Researcher: The target is the Arabidopsis thaliana E3 ubiquitin-protein ligase RKP: KLHGDLDVSVSQREGISVVHHGVGPPIVGLEEFSICGDIRIVKPPLVLESLALFSSARANACIWKGKWMYEVALETSGIQQLGWATLACPFTDQKGVGDADDSYAFDGRRVSKWNKEAEPYGQSWVAGDVIGCCIDLNCDEIYFYRNGVSLGAAFTGIRKLGPGFGYYPAISLSQGERCELNFGAYPF

The starting nanobody, numbered sequentially along its chain, is: QVQLQESGGGLVQAGGSLRLSCTTSGFEFKHYAMSWFRQAPGEEREFVGAISWSGGETYYADSVKGRFTISRDNAKNTFYLQMNSLKTEDTAVYYCAADRGYEYYHSDEYDYWGQGTQVTVSS

Predicted starting complex, target first:
């Protein structure tokens, strides 16, 4: 899990790889070189705000095995696309998490799940909600929680990746949207 | 480059019809709510109607309800306004606008705007 074991080192757990950017233990956070758009980042807590019309980012954690979750505390309630993407998933000023077929997103403003196309899913969200973003590579499923309550499986039979590849926590934010990411440094 | 290009405007007699098109490029059209606004000389820009990103919801100003119909074609990245039973009061420059943030009614909330097309209704 991204949660309970991050106070030691997530890079030592099977099924996850964390990019190490300096000295000291690896810490799960954003991969700043992969940010598309314009995101203001605050550490800790890890609060993101999109300054561009549309911005996207990945965490520096690659999940290739097992069952993992991260949480997003919503500070605003507009359009955000929260979920999972491969490293190769293209982010542009118009395309983010869920727009290409190797990415998967939940958007509670439009009450939809995205993988190339939208389908109805989940519940509408409000500021203050905590969204759980879960991937289960044992079952090839992605599912989401709202305030601890399951919204059901969003995607089944998710695309299997070859050796050396995995899924990253990934988010996209419309202009002015704000959220706080929790990779297990503290409970929500 | 984001582009919104209106077409279909012109001169028409009262009681007539026109169909406006807004052809778009440079953004992911299927993510955006689309709206028509209009502005007569000396007046503030006013809301005409909007359609949700999915096409499932439409909204109209009271002054045009029952006469105007909005639609979208996501495969062609194009947004339409069918105007029937036109009145001289409908004379204005018509603008299409796109917004990802779901703010239908207020012109200062829209991300992208077209250049406008003139509609003139003569009596």
């Amino acid at each position: 899990k991204l949660h309970g074991d991050l106070d030691v080192s997530v890079s030592q757990r099977e099924g996850i790889s964390v990019v190490h950017h300096g000295v000291g233990p690896p810490i799960v956070g954003l991969e700043e070189f992969s940010i598309c758009g314009d995101i203001r980042i605050v550490k800790p807590p890890l609060v993101l705000e999109s300054l561009a019309l549309f911005s996207s980012a990945r965490a520096n954690a690659c999940i290739w095995k097992g069952k993992w979750m991260y949480e997003v505390a919503l500070e605003t309630s507009g359009i955000q696309q929260l979920g999972w993407a491969t490293l190769a998933c293209p982010f542009t000023d118009q395309k983010g998490v869920g727009d290409a077929d190797d990415s998967y997103a939940f958007d509670g403003r439009r009450v939809s799940k995205w993988n190339k196309e939208a389908e109805p899913y989940g519940q509408s969200w409000v500021a203050g909600d905590v969204i759980g973003c879960c991937i289960d590579l044992n079952c090839d499923e992605i599912y989401f929680y709202r305030n601890g309550v399951s919204l059901g499986a969003a995607f089944t039979g998710i695309r299997k990746l070859g050796p050396g590849f995995g899924y990253y926590p990934a988010i996209s934010l419309s202009q002015g949207e704000r959220c706080e990411l929790n990779f297990g440094a503290y409970p929500f | 480059q984001v582009q919104l290009q209106e077409s279909g405007g012109g001169l028409v007699q009262a009681g007539g019809s026109l169909r406006l098109s807004c052809t778009t490029s440079g953004f992911e059209f299927k993510h955006y709510a689309m709206s028509w606004f209009r502005q007569a000389p000396g007046e503030e820009r006013e809301f005409v109607g909007a359609i949700s990103w999915s096409g499932g919801e439409t909204y109209y100003a009271d002054s045009v309800k029952g006469r105007f119909t909005i639609s979208r074609d996501n495969a062609k990245n194009t947004f339409y306004l069918q105007m029937n039973s036109l009145k001289t009061e409908d004379t204005a420059v018509y603008y299409c606008a796109a917004d990802r943030g779901y703010e239908y009614y207020h012109s200062d909330e829209y991300d992208y705007w077209g250049q406008g097309t003139q509609v003139t209704v003569s009596s």

Modeller: All structures and binding effects here are computed predictions, not measurements.

Researcher: Binder His31 hydrogen-bonds to target Asp99 and Arg110, Trp53 rests against target Arg110, Trp114 and Ala118, and Tyr112 contacts target Leu53 and Gln94. Is the p.His31Trp, p.Trp53Gln, p.Tyr112Ala candidate going to bind worse?

Modeller: Yes, far worse in the prediction, with no reliable placement on RKP. Replacing these polar and aromatic contacts probably dismantles the interface, though no single mutation can be blamed.

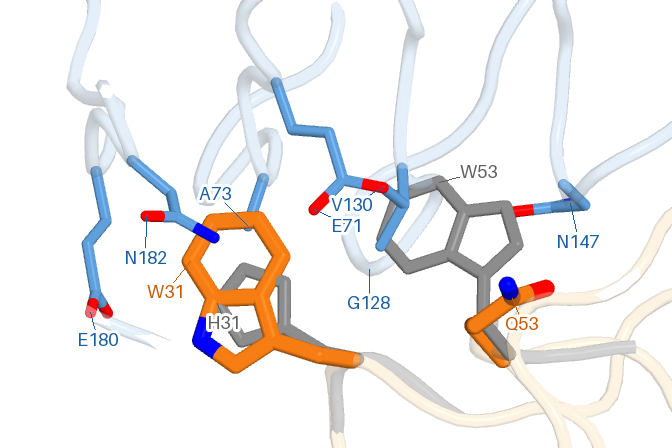
Mutations p.His31Trp and p.Trp53Gln, with the old binder overlaid on the new pose, old side chains gray, new ones orange, and target residues including Glu71, Val130 and Glu180 blue. Only one of the repeated predictions is pictured each time, with dashes for its possible hydrogen bonds; a bond that most other predictions lack is treated as absent in the text.

Researcher: Binder Glu28 touches target Gln94 and Lys95, Gly101 has no stable partner, and Tyr102 lies against target Arg109. Tell me what p.Glu28Tyr, p.Gly101Asp and p.Tyr102Leu do to affinity.

Modeller: They raise predicted affinity, making this the current lead. Tyr28 keeps the backbone hydrogen bond to target Gln94 and lies against Lys95 and Asp99. Asp101 touches target Ile79 and salt-bridges Arg109, while Leu102 makes no lasting contact. The gains may outweigh the lost hydrogen bonds from binder Arg100 and Tyr112.

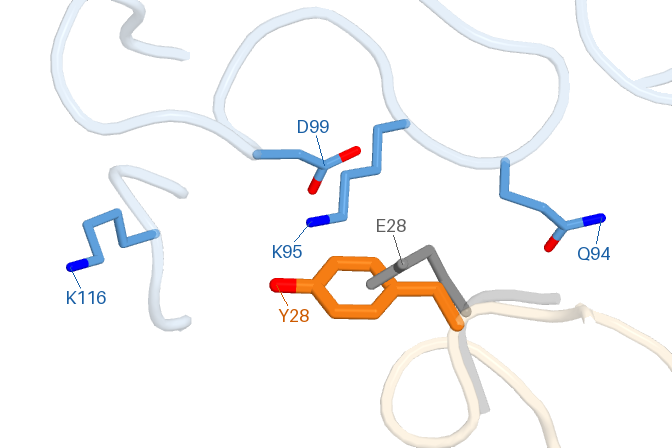
Mutation p.Glu28Tyr beside target Gln94, Lys95, Asp99 and Lys116.

Researcher: Do p.His106Ser, p.Ser107Pro and p.Asp108Ser, at CDR3 positions without stable target contacts, weaken the interaction?

Modeller: No, the modelled interaction is essentially unaffected, and the lead stands. The replacements also stay off RKP, which may explain the tolerance.

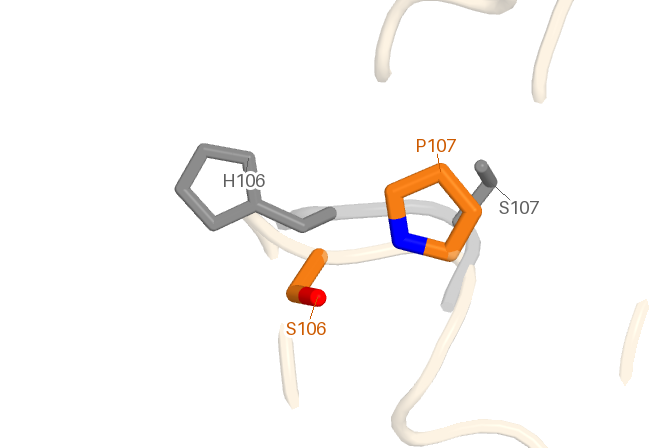
Binder mutations p.His106Ser and p.Ser107Pro.

Researcher: Binder Tyr28 leans on target Lys95 and Asp99, while Tyr105 and Ser107 have no steady partners. Is binding lower or higher after p.Tyr28Asp, p.Tyr105Thr and p.Ser107Pro?

Modeller: Neither; it is predicted to be essentially the same, so none is kept. Only Asp28 engages RKP, retaining the backbone bond and forming a salt bridge with target Lys95. Repulsion from nearby target Asp99 may offset that attraction.

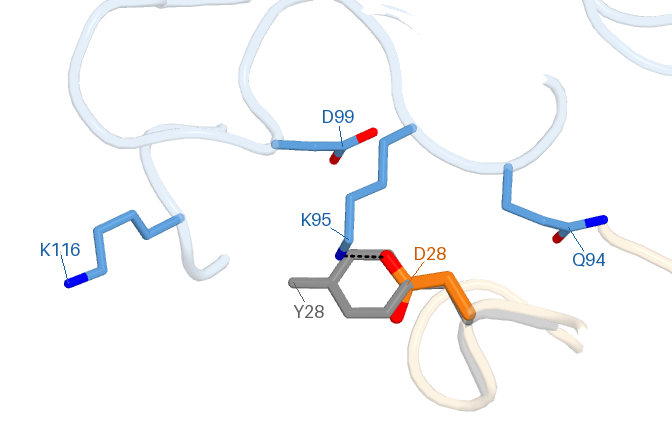
Mutation p.Tyr28Asp with target Gln94, Lys95, Asp99 and Lys116.

Researcher: Neither binder Leu102 nor Tyr105 consistently touches RKP. Might the p.Leu102Glu, p.Tyr105Thr candidate be expected to bind more poorly?

Modeller: Yes, poorer binding is expected. Glu102 only grazes target Arg109 and Arg110, and Thr105 stays clear. Binder Asp101 gains a hydrogen bond to target Ser174 but loses its salt bridge to Arg109. Adjacent acidic side chains may unsettle the loop.

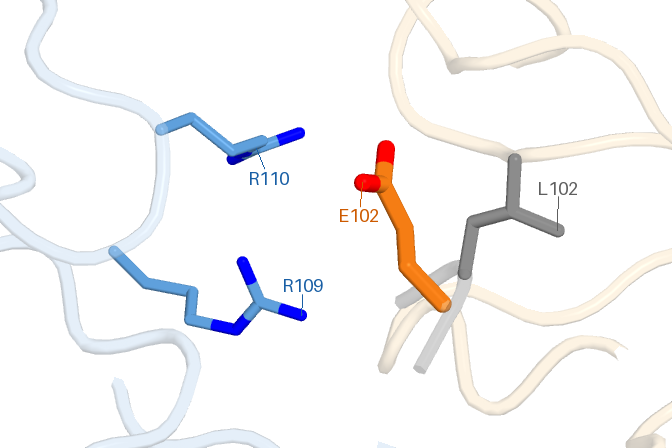
Mutation p.Leu102Glu near target Arg109 and Arg110.

Researcher: Binder Tyr28 contacts target Gln94, Lys95 and Asp99, and Asp101 meets target Ile79 and Arg109; Leu102 and His106 lack partners. Is the p.Tyr28Asp, p.Asp101Gly, p.Leu102Glu, p.His106Ser candidate going to bind worse?

Modeller: No, about equally in the prediction, so the lead is unchanged. Asp28 pairs with target Lys95, Gly101 gives up the salt bridge, Glu102 settles against target Arg109, and Ser106 remains free. Gains and losses may cancel, and Glu102 may be easier to accommodate without Asp101 beside it.

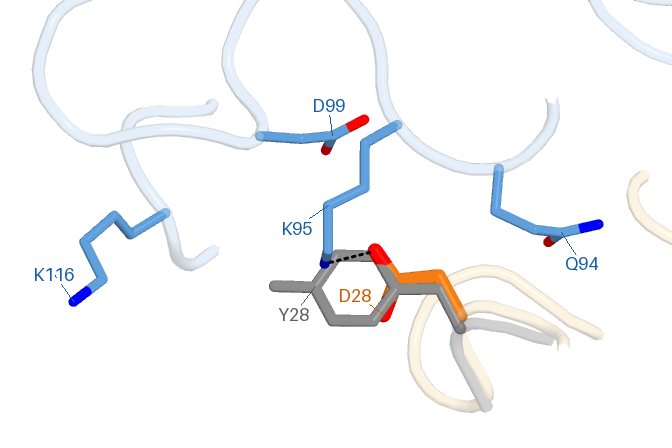
Mutation p.Tyr28Asp alongside target Gln94, Lys95, Asp99 and Lys116.

Researcher: Binder Ser35 and Ser107 make no lasting target contact. Tell me what p.Ser35Gly and p.Ser107Ala do to affinity.

Modeller: They lower computed affinity. Neither new residue engages RKP, yet CDR1 loses contacts, including binder Lys30's hydrogen bond to the backbone of target Lys116. Glycine might loosen the support beneath that loop, but the cause is uncertain.

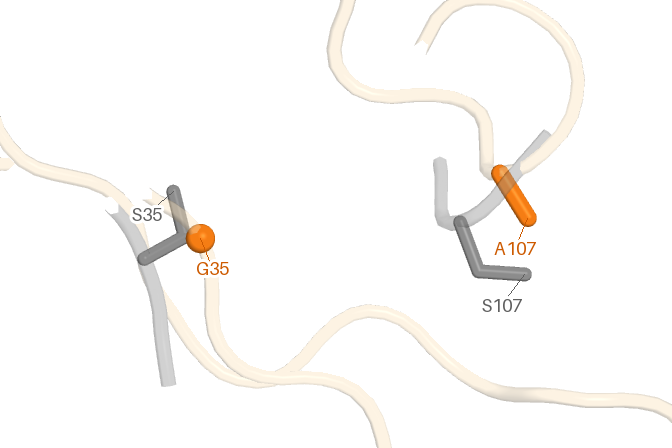
Binder mutations p.Ser35Gly and p.Ser107Ala.

Researcher: Binder Tyr28 rests on target Lys95 and Asp99, Met34 has no target partner, and Glu103 salt-bridges target Arg109. Do p.Tyr28Asp, p.Met34Phe and p.Glu103Tyr weaken the interaction?

Modeller: No, the predicted interaction tightens slightly, and this becomes the current lead. Asp28 nestles against target Gln94 and pairs with Lys95, while Phe34 and Tyr103 make no steady contact. Earlier Asp28 candidates are neutral, so the other mutations may help indirectly, though the contacts don't show how.

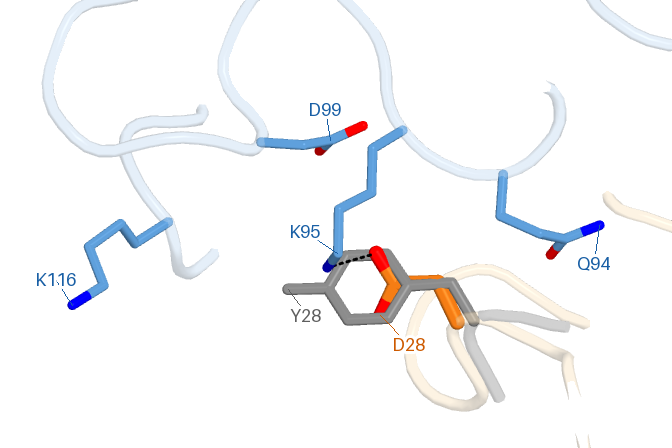
Mutation p.Tyr28Asp among target Gln94, Lys95, Asp99 and Lys116.

Researcher: Binder Asp101 still touches target Ile79 and salt-bridges Arg109, while Asp108 lies off the interface. Is binding lower or higher after p.Asp101Gly and p.Asp108Ser?

Modeller: Higher, by prediction, and both join the current lead. Gly101 merely brushes target Ile79 and Arg110, and Ser108 stays clear. However, binder Arg100 regains its hydrogen bond to target Gln81, as does binder Lys30 to the target Lys116 backbone. A more flexible or less acidic CDR3 may seat these residues better.

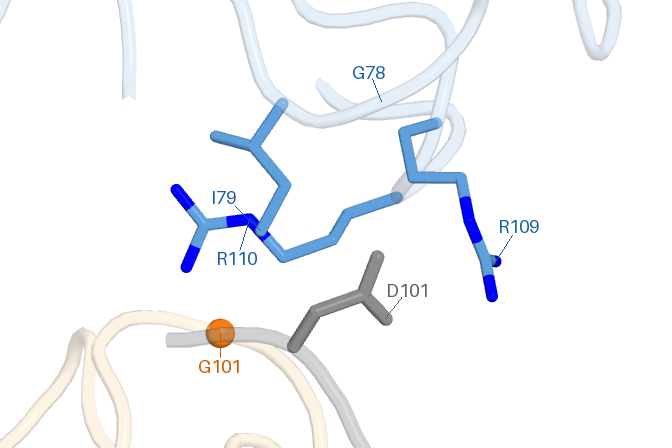
Mutation p.Asp101Gly with target Gly78, Ile79, Arg109 and Arg110.

Researcher: Binder Tyr105 has no stable target contact. Might the p.Tyr105Thr candidate be expected to bind more poorly?

Modeller: No; predicted binding is similar, and the lead keeps tyrosine. Thr105 also misses RKP, so this side chain seems to matter little, although binder Val2 and Lys30 lose some contact.

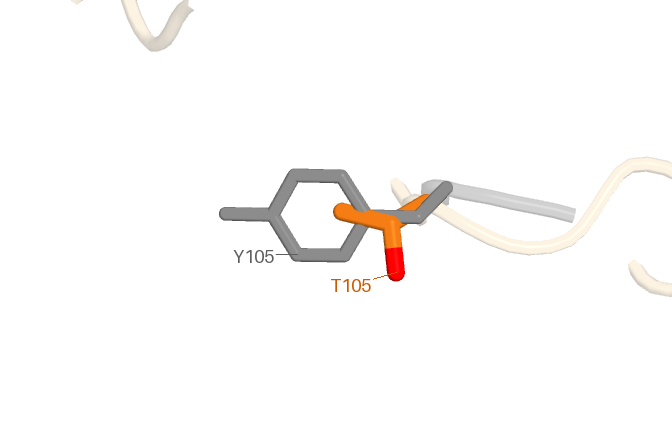
Binder mutation p.Tyr105Thr.

Researcher: Binder Tyr103 also lacks a steady partner. Is the p.Tyr103Glu candidate going to bind worse?

Modeller: Yes, it is predicted to bind worse. Glu103 scarcely reaches target Arg109, while binder Arg100 loses its hydrogen bond to target Gln81 and its salt bridge to target Asp99. The added negative charge may draw Arg100 away or reshape its loop.

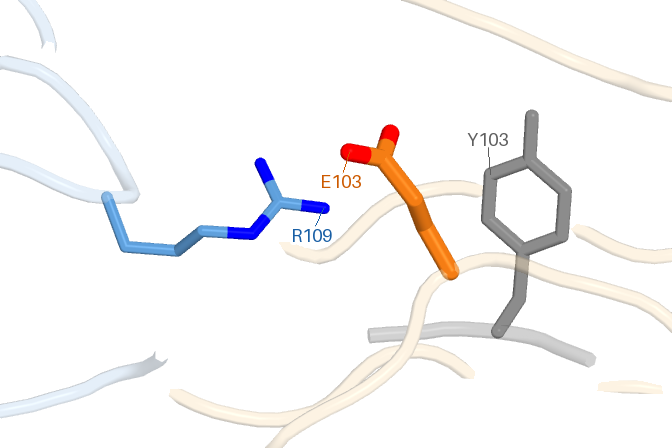
Mutation p.Tyr103Glu near target Arg109.

Researcher: Binder Tyr59, Tyr103 and Ser107 all lack lasting contacts with RKP. Tell me what p.Tyr59Asp, p.Tyr103Glu and p.Ser107Pro do to affinity.

Modeller: They lower modelled affinity. Asp59 and Pro107 stay off the target. Glu103 now salt-bridges target Arg109, but binder Arg100 loses the same bonds again, suggesting that they matter more than the new charge pair.

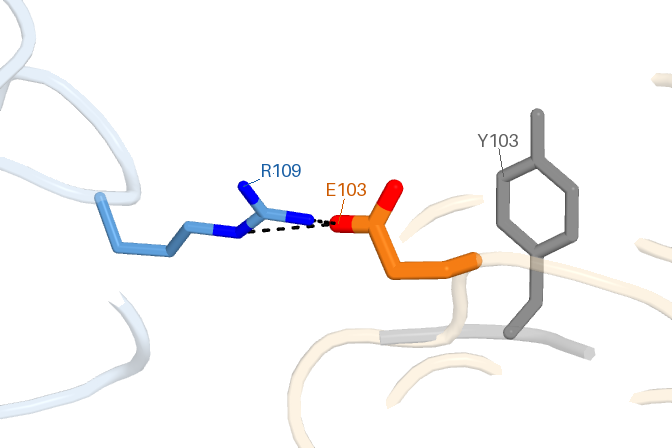
Mutation p.Tyr103Glu beside target Arg109.

Researcher: Binder His106 has no consistent target partner. Does p.His106Ser alone weaken the interaction?

Modeller: No, the computed interaction is essentially unaffected, and the lead stays. Ser106 makes no steady contact either, which fits a position outside the interface.

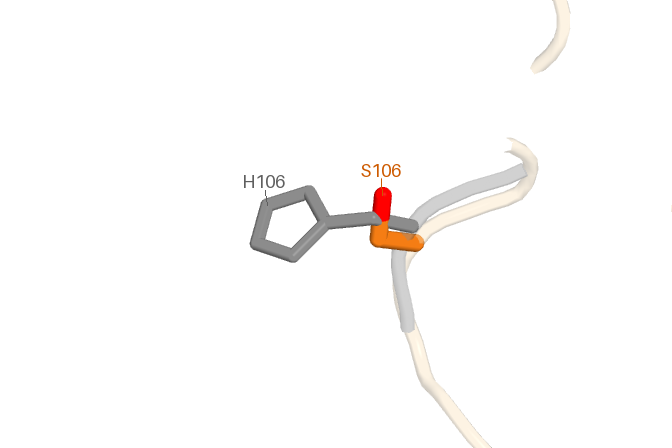
Binder mutation p.His106Ser.

Researcher: Binder Phe27 grazes target Gln94, Gly101 skims target Ile79 and Arg110, and Asp111 sits against target Leu53. Is binding lower or higher after p.Phe27Arg, p.Gly101Met and p.Asp111Ile?

Modeller: Far lower in the prediction, with no trustworthy pose from which to read contacts. Arginine might disturb CDR1, or methionine and isoleucine might distort CDR3, but their effects can't be separated.

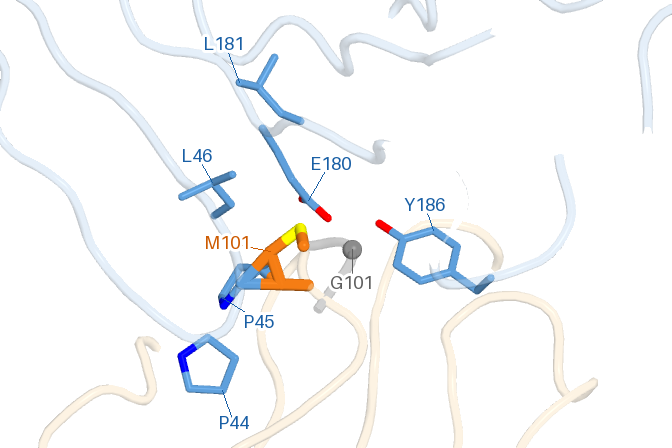
Mutation p.Gly101Met, with the old binder overlaid on the new pose, near target residues including Pro45, Leu46 and Tyr186.

Researcher: Which design is best overall?

Modeller: The lead formed by adding p.Asp101Gly and p.Asp108Ser: QVQLQESGGGLVQAGGSLRLSCTTSGFDFKHYAFSWFRQAPGEEREFVGAISWSGGETYYADSVKGRFTISRDNAKNTFYLQMNSLKTEDTAVYYCAADRGLYYYHSSEYDYWGQGTQVTVSS

Relative to the start, it carries p.Glu28Asp, p.Met34Phe, p.Tyr102Leu, p.Glu103Tyr and p.Asp108Ser, with Gly101 restored. It is predicted to bind far better, with moderate confidence in the interface.

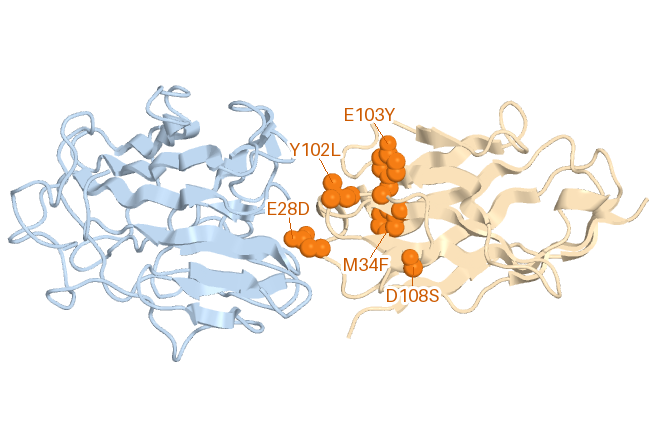
The final complex, with the target pale blue, the binder pale orange and side chains differing from the start as orange spheres.

Researcher: What does RKP want from a binder?

Modeller: The predictions favor a largely polar CDR1. Binder Asp28 and Tyr32 hydrogen-bond to target Gln94, the former through its backbone, so position 28 can also take tyrosine. Binder Lys30 reaches the target Lys116 backbone, and His31 bridges target Asp99 and Arg110. In CDR2, Trp53 offers a broad aromatic face to target Arg110, Trp114 and Ala118.

In CDR3, they favor Arg100 positioned against target Phe54, Gln81 and Asp99, followed by a small Gly101, a hydrophobic Leu102 against target Ile79 and Arg109, and tyrosine at 103. Binder Asp111 and Tyr112 cover target Leu53, while binder positions 105 and 106 tolerate small polar residues.

They argue against glutamate at 103, and against replacing His31, Trp53 and Tyr112 together, Phe27, Gly101 and Asp111 together, or Ser35 and Ser107 together. A salt bridge to target Arg109 appears a poor trade when it costs binder Arg100 its bonds.